A glutamate on a strand of the target, a bacterial FMN-binding domain protein, placed a negative charge amid the largely nonpolar side chains of the site. An aspartate and an arginine lay on nearby loops, and an 83-residue helical minibinder was modelled against this surface. All structures and binding effects described here were predicted rather than measured, and experiments might show something different.

Target sequence: MRYAGLLLLVCGWMLAPAGRAQDQVFLTPEEALAEVFPEGRYFQHDTLRFSPEELEAAKQALRRTEPLDSMLVVTRVYNAEGQFLGYAVITEELGKHRPITFIVGVRPDFSVEKVAVMVYRESHGGQVRLPRFLYQYRGKTLRDPIQTHRDIVNVSGATISVNSLNRGIKKVLYFVTTHYQKHPPQLTYHPN

Starting binder sequence: MEELRRLMDELERLLDSDDDDAFLPIRKLFKRILFSFASSSSSSSSSSFDFVEFYLEYLYKSNFSKDELRDMLAIMYRYVDEQ

From binder helix 2, R27 and K31 formed salt bridges with that glutamate, target E92, and K31 also paired with target D69. Helix 3 laid mostly hydrophobic side chains across target M71, V73 and I90, and the following loop reached target D23 and R121. Each step made a mutation in the reference, the best binder so far, which initially was the starting design.

Step 1 was Y58V, at a helix 3 tyrosine that lay against target E92 and hydrogen-bonded to it. Predicted affinity decreased. Valine made no lasting target contact, and the binder shifted, with its L59 leaving target T91. A short, nonpolar side chain probably could not replace the tyrosine's reach or its hydroxyl.

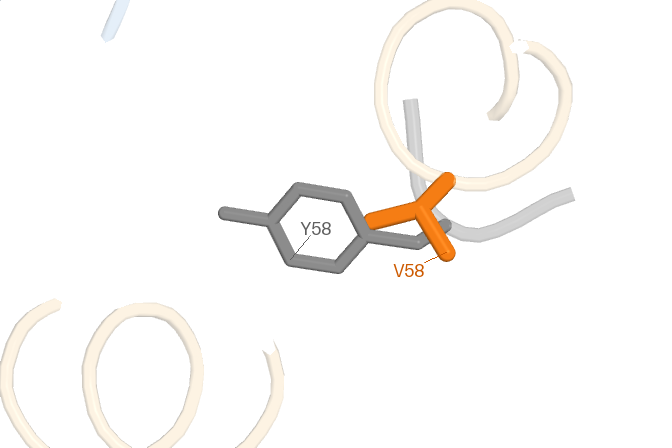
Y58V, with the old binder overlaid on the new pose, the old side chain gray and the new one orange; target residues, blue in other close-ups, are too distant to appear. The close-ups each come from a single predicted structure, whose polar contacts are dashed; some don't hold up in repeat predictions, and the text doesn't count them.

Step 2 tried L59F in helix 3. The leucine touched target I90, T91 and E92, while its backbone hydrogen-bonded to target T101 and R121. The variant ranked worse. Phenylalanine kept the same packing partners but lost the bond to R121, and binder V52 came away from target V73, suggesting that the larger ring disturbed the seating of the helix.

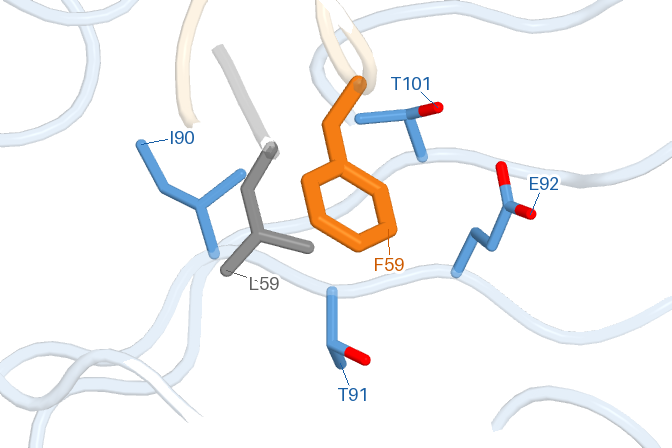
L59F beside target I90, T91, E92 and T101.

In step 3, K31E reversed the charge of the helix 2 lysine that bridged target D69 and E92. The mutation was predicted to weaken binding severely. The binder could no longer be placed reliably, most likely because a carboxylate facing these acidic residues turned attraction into repulsion.

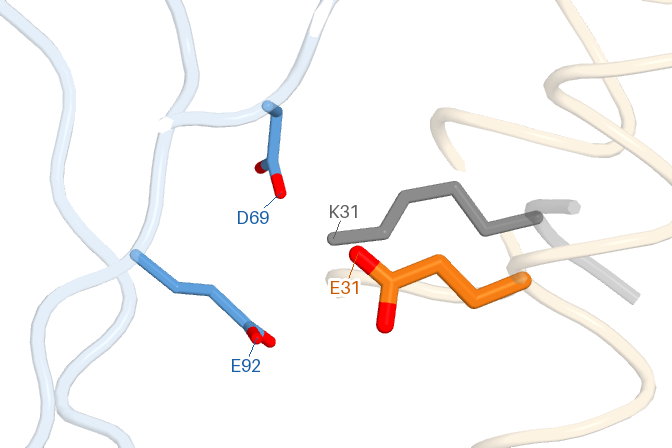
K31E with target D69 and E92.

Step 4, L59N, put a polar side chain in place of the leucine resting on target I90, T91 and E92. It scored below the reference. Asparagine retained only the contact with I90 and the backbone bond to target T101. Together with L59F, this suggested that the position suited both the shape and the nonpolar character of leucine.

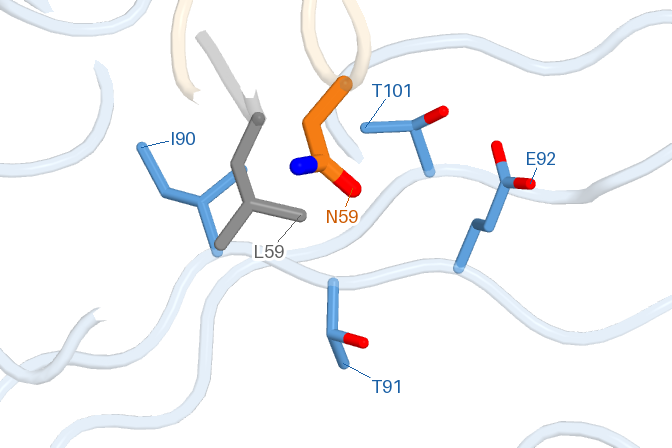
L59N near target I90, T91, E92 and T101.

Step 5 introduced S62T in the loop after helix 3, where serine hydrogen-bonded to target D23 and, through its backbone, to target R121. Predicted affinity was essentially unchanged, and serine stayed. Threonine touched D23 without making either bond, so those bonds seemed to contribute little or to be offset by the new packing.

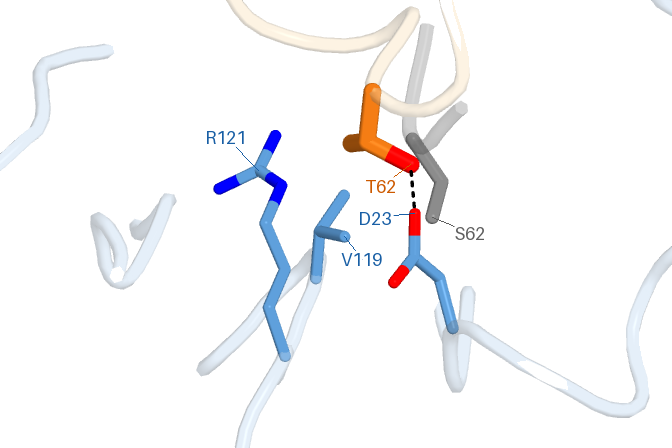
S62T with target D23, V119 and R121, the old binder overlaid on the new pose.

F23K, in step 6, replaced a helix 2 ring that leaned on target R98 and P99. The variant ranked about level with the reference and was not kept. Lysine found no stable partner, while binder F51 gained a contact with target V73. The packing at position 23 appeared dispensable in this design.

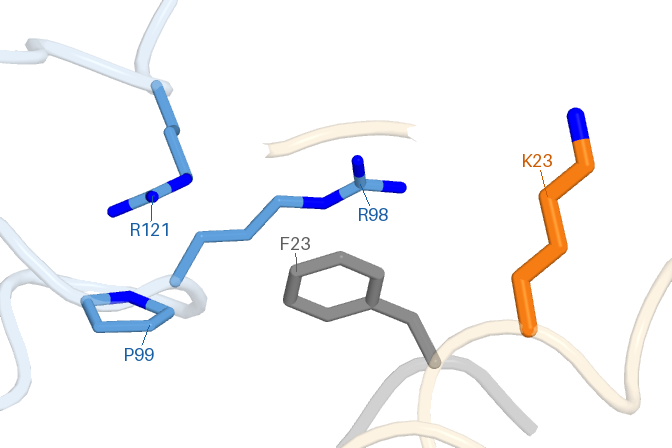
F23K alongside target R98, P99 and R121.

Step 7 was R27E. This helix 2 arginine paired with target E92 and touched target P99, though it also sat near the positive charge of target R121. Predicted affinity decreased sharply, and no dependable bound arrangement emerged. As with K31E, the likely cause was a negative charge aimed at E92.

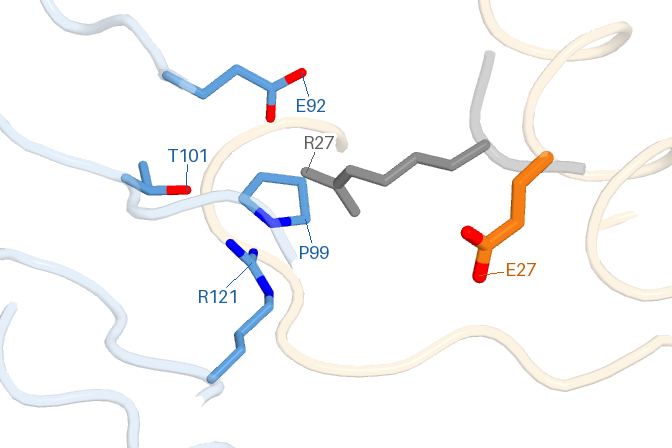
R27E among target E92, P99, T101 and R121.

In step 8, A38Y enlarged a helix 2 alanine in contact with target M71. The mutation was expected to hurt binding. Tyrosine reached target R49 as well as M71, but the binder moved, separating its Y58 from target E92 and its L59 from target T91. The added bulk may have bought a peripheral contact at the expense of more central ones.

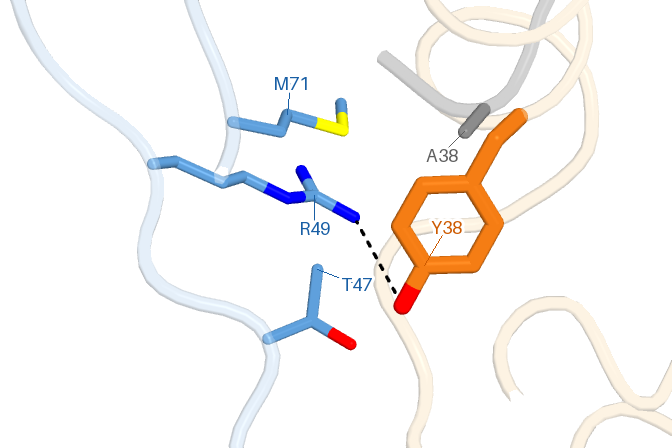
A38Y with target T47, R49 and M71, the old binder superimposed on the new pose.

Step 9 made Y60M at the end of helix 3, where tyrosine lay across target V25, L27, T28 and P29. Predicted affinity increased, and this design became the reference. Methionine kept P29 and reached target M118 and V119. The binder also shifted, bringing its F51 onto target V73 and its F54 onto L7 and V10 in the target's N-terminal stretch. A slimmer side chain plausibly let the helix settle more comfortably.

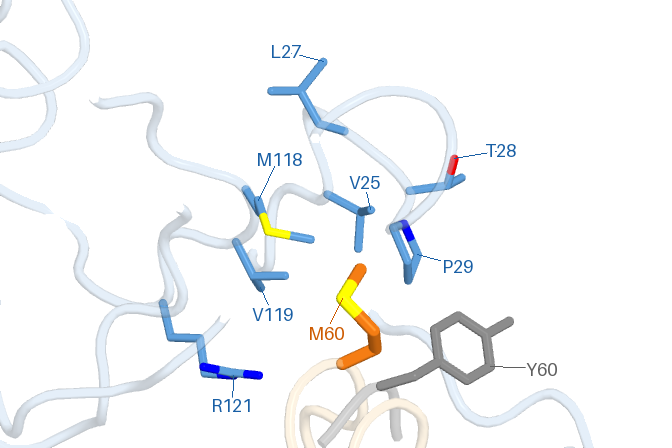
Y60M with target V25, L27, T28, P29, M118, V119 and R121, the old binder overlaid on the new pose.

Step 10, M60H, exchanged the methionine now touching target P29, M118 and V119. The two designs scored about alike, so methionine was retained. Histidine contacted target V25, T28 and P29, much as tyrosine had. Reaching M118 and V119 therefore seemed unnecessary, and being smaller than tyrosine may have been the advantage that methionine and histidine shared.

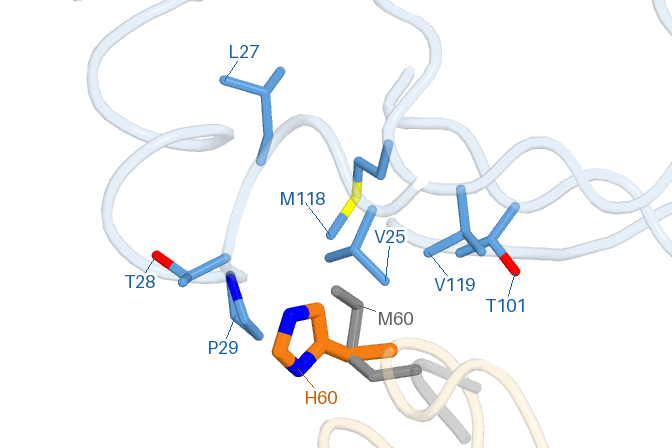
M60H amid target V25, L27, T28, P29, T101, M118 and V119.

Step 11 moved to helix 4 with Y79L, at a tyrosine that touched target L6. No appreciable change in binding was predicted, and the reference stood. Leucine had no persistent target contact, while binder F30 and L69 picked up target V10 and W13, respectively. Contacts along this N-terminal stretch looked interchangeable.

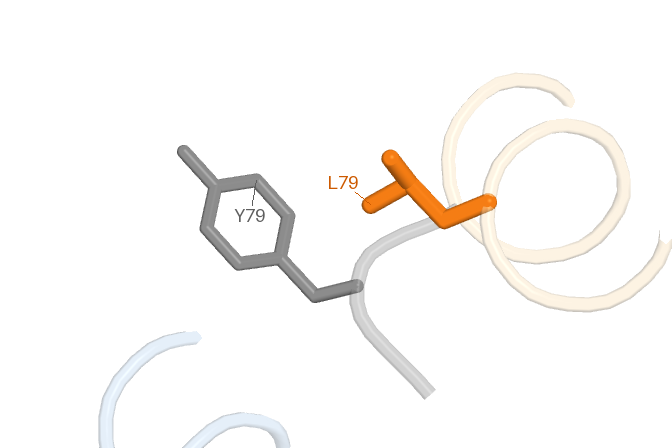
Y79L, with the old binder laid over the new pose and no target residue near enough to draw.

In step 12, F37A removed a helix 2 ring that rested on target Y3 and L6. The mutation was expected neither to help nor to hurt, and was not carried forward. Alanine lost those contacts, another hint that the target's N-terminal stretch added little.

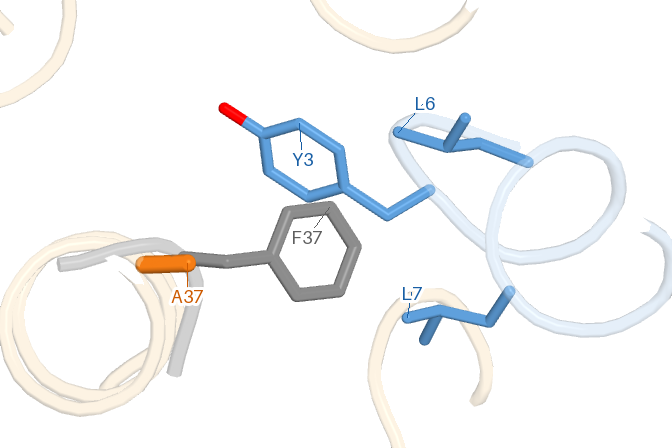
F37A next to target Y3, L6 and L7.

Step 13 tried R27H, at the arginine that paired with target E92 close to target P99 and R121. It ranked better, making R27H/Y60M the reference. Histidine hydrogen-bonded to E92 and stayed against P99. In the shifted pose, binder F64 settled onto P99 and R121, and the backbone of binder S62 bonded to R121. A mostly neutral histidine probably satisfied E92 without repelling R121 as arginine could, or E92 itself as glutamate would.

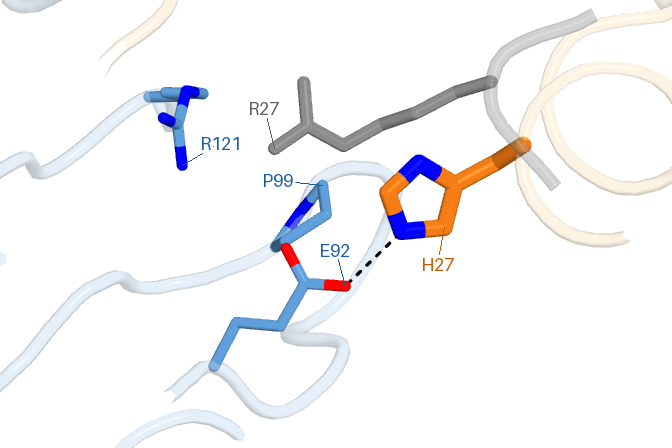
R27H with target E92, P99 and R121.

Step 14 was V52P, early in helix 3, where valine contacted target H45 and V73. The mutation was predicted to weaken binding. Proline kept both partners, but the pose changed, and binder S62 and F64 lost their hold on target R121. Proline lacks an amide hydrogen and restricts the backbone, so it may have altered how the helix lay.

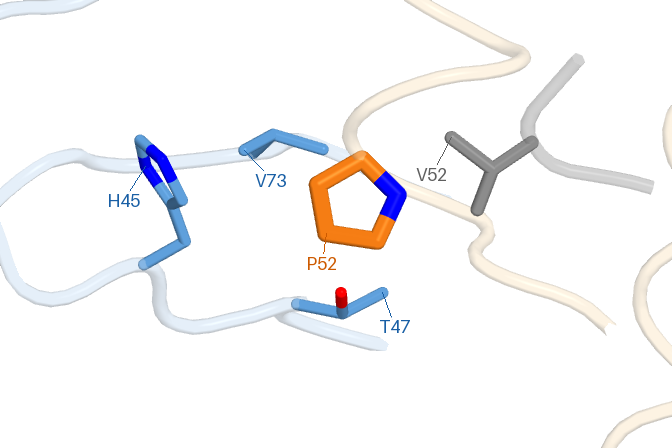
V52P with target H45, T47 and V73, the old binder superimposed on the new pose.

L56H, in step 15, changed a helix 3 leucine lying against target I90. The variant scored above the reference and replaced it, giving R27H/L56H/Y60M. Histidine still touched I90, and binder Y55 gained a contact with target M71. A subtle repacking was possible, but the contacts did not clearly explain the gain.

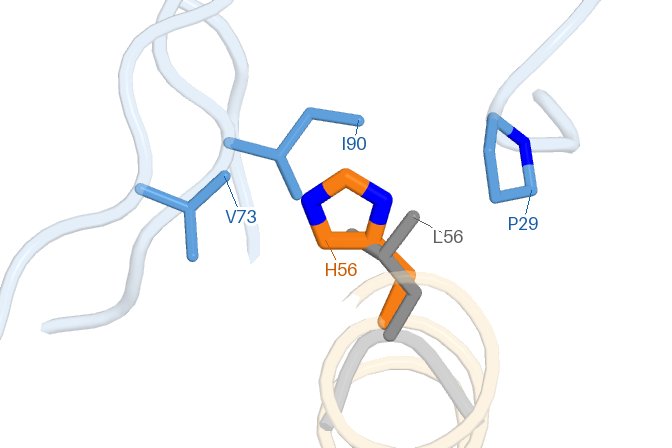
L56H beside target P29, V73 and I90.

Step 16, Y58F, removed the hydroxyl from a helix 3 tyrosine that by then had no stable target contact. Predicted affinity decreased steeply. Phenylalanine touched target M14 in a shifted pose, and binder Y55, M60 and S62 lost contacts with target M71, M118 and R121, respectively. Both mutations at position 58 removed the hydroxyl, which may have helped to set the pose, though the reference's contacts did not account for so large a loss.

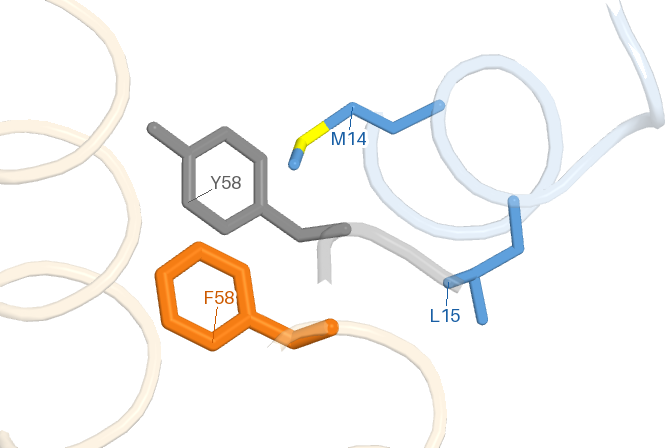
Y58F with target M14 and L15, the old binder overlaid on the new pose.

Step 17, F51Y, added a hydroxyl to the helix 3 phenylalanine resting on target M71. The design ranked far worse. Tyrosine touched target T47, M71 and V73, yet the binder moved, parting its F35 from target D69, its M60 from target M118 and its K61 backbone from target R121. The hydroxyl was perhaps hard to accommodate on this mostly nonpolar patch.

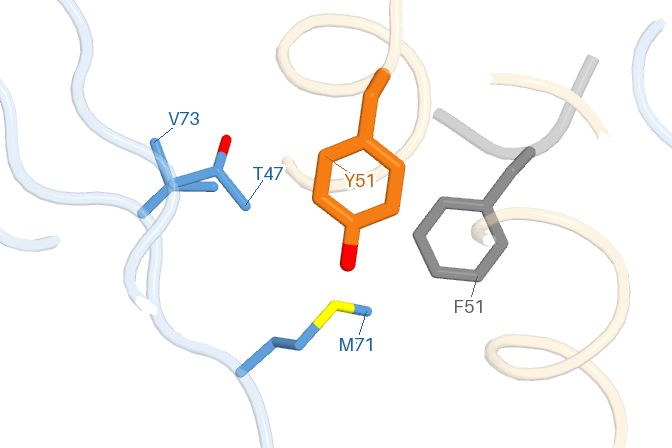
F51Y near target T47, M71 and V73.

In step 18, F35N replaced the helix 2 ring that covered target D69 and M71. The mutation was expected to hurt binding. Asparagine instead hydrogen-bonded to target S70, while binder Y58 regained its bond to target E92 and binder L59 its contact with target T91. These gains apparently did not make up for the lost aromatic packing.

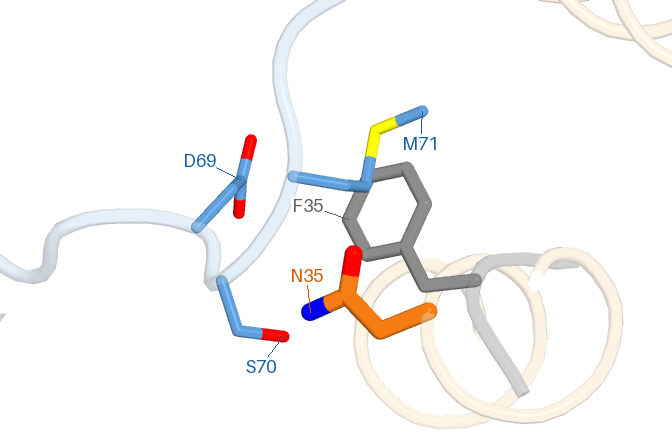
F35N alongside target D69, S70 and M71.

The best design overall was R27H/L56H/Y60M, which ranked far better than the start and had a confidently predicted interface.

Final binder sequence: MEELRRLMDELERLLDSDDDDAFLPIHKLFKRILFSFASSSSSSSSSSFDFVEFYHEYLMKSNFSKDELRDMLAIMYRYVDEQ

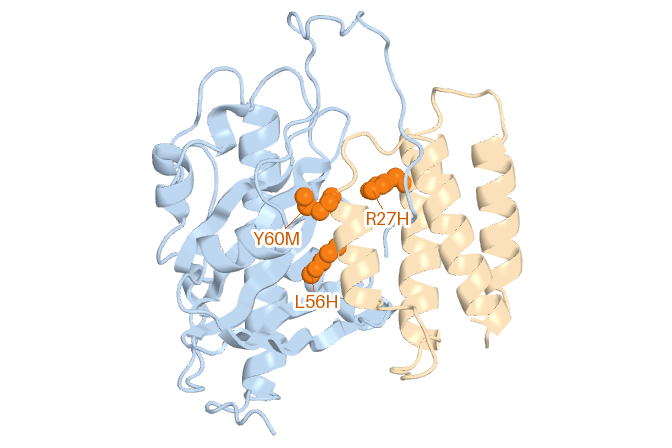
The whole final complex, with the target pale blue, the binder pale orange and the side chains changed by R27H/L56H/Y60M as orange spheres.

The predictions favored a binder that met the target's acidic residues with complementary groups from helix 2: a positive lysine at 31 for target D69 and E92, and a histidine at 27 that could hydrogen-bond to E92 with little charge next to target R121. Around these, they favored phenylalanines at binder positions 35 and 51 over target M71, valine at 52 against target H45 and V73, and histidine at 56 and leucine at 59 on target I90. Binder position 58 did best as tyrosine, and position 60 as methionine or histidine. In the final model, the backbone at the end of helix 3 and in the following loop hydrogen-bonded to target T101 and R121. Binder positions 23, 37, 62 and 79 tolerated the mutations tried.

The predictions argued most strongly against acidic side chains at binder positions 27 and 31, adding a hydroxyl at 51 and removing the one at 58. They also disfavored a bulky ring at 38 or 59, a small polar residue at 35 or 59, and proline at 52. Extra contacts at the rim or along the target's N-terminal stretch were no reliable guide to higher predicted affinity, especially when central contacts were lost in exchange.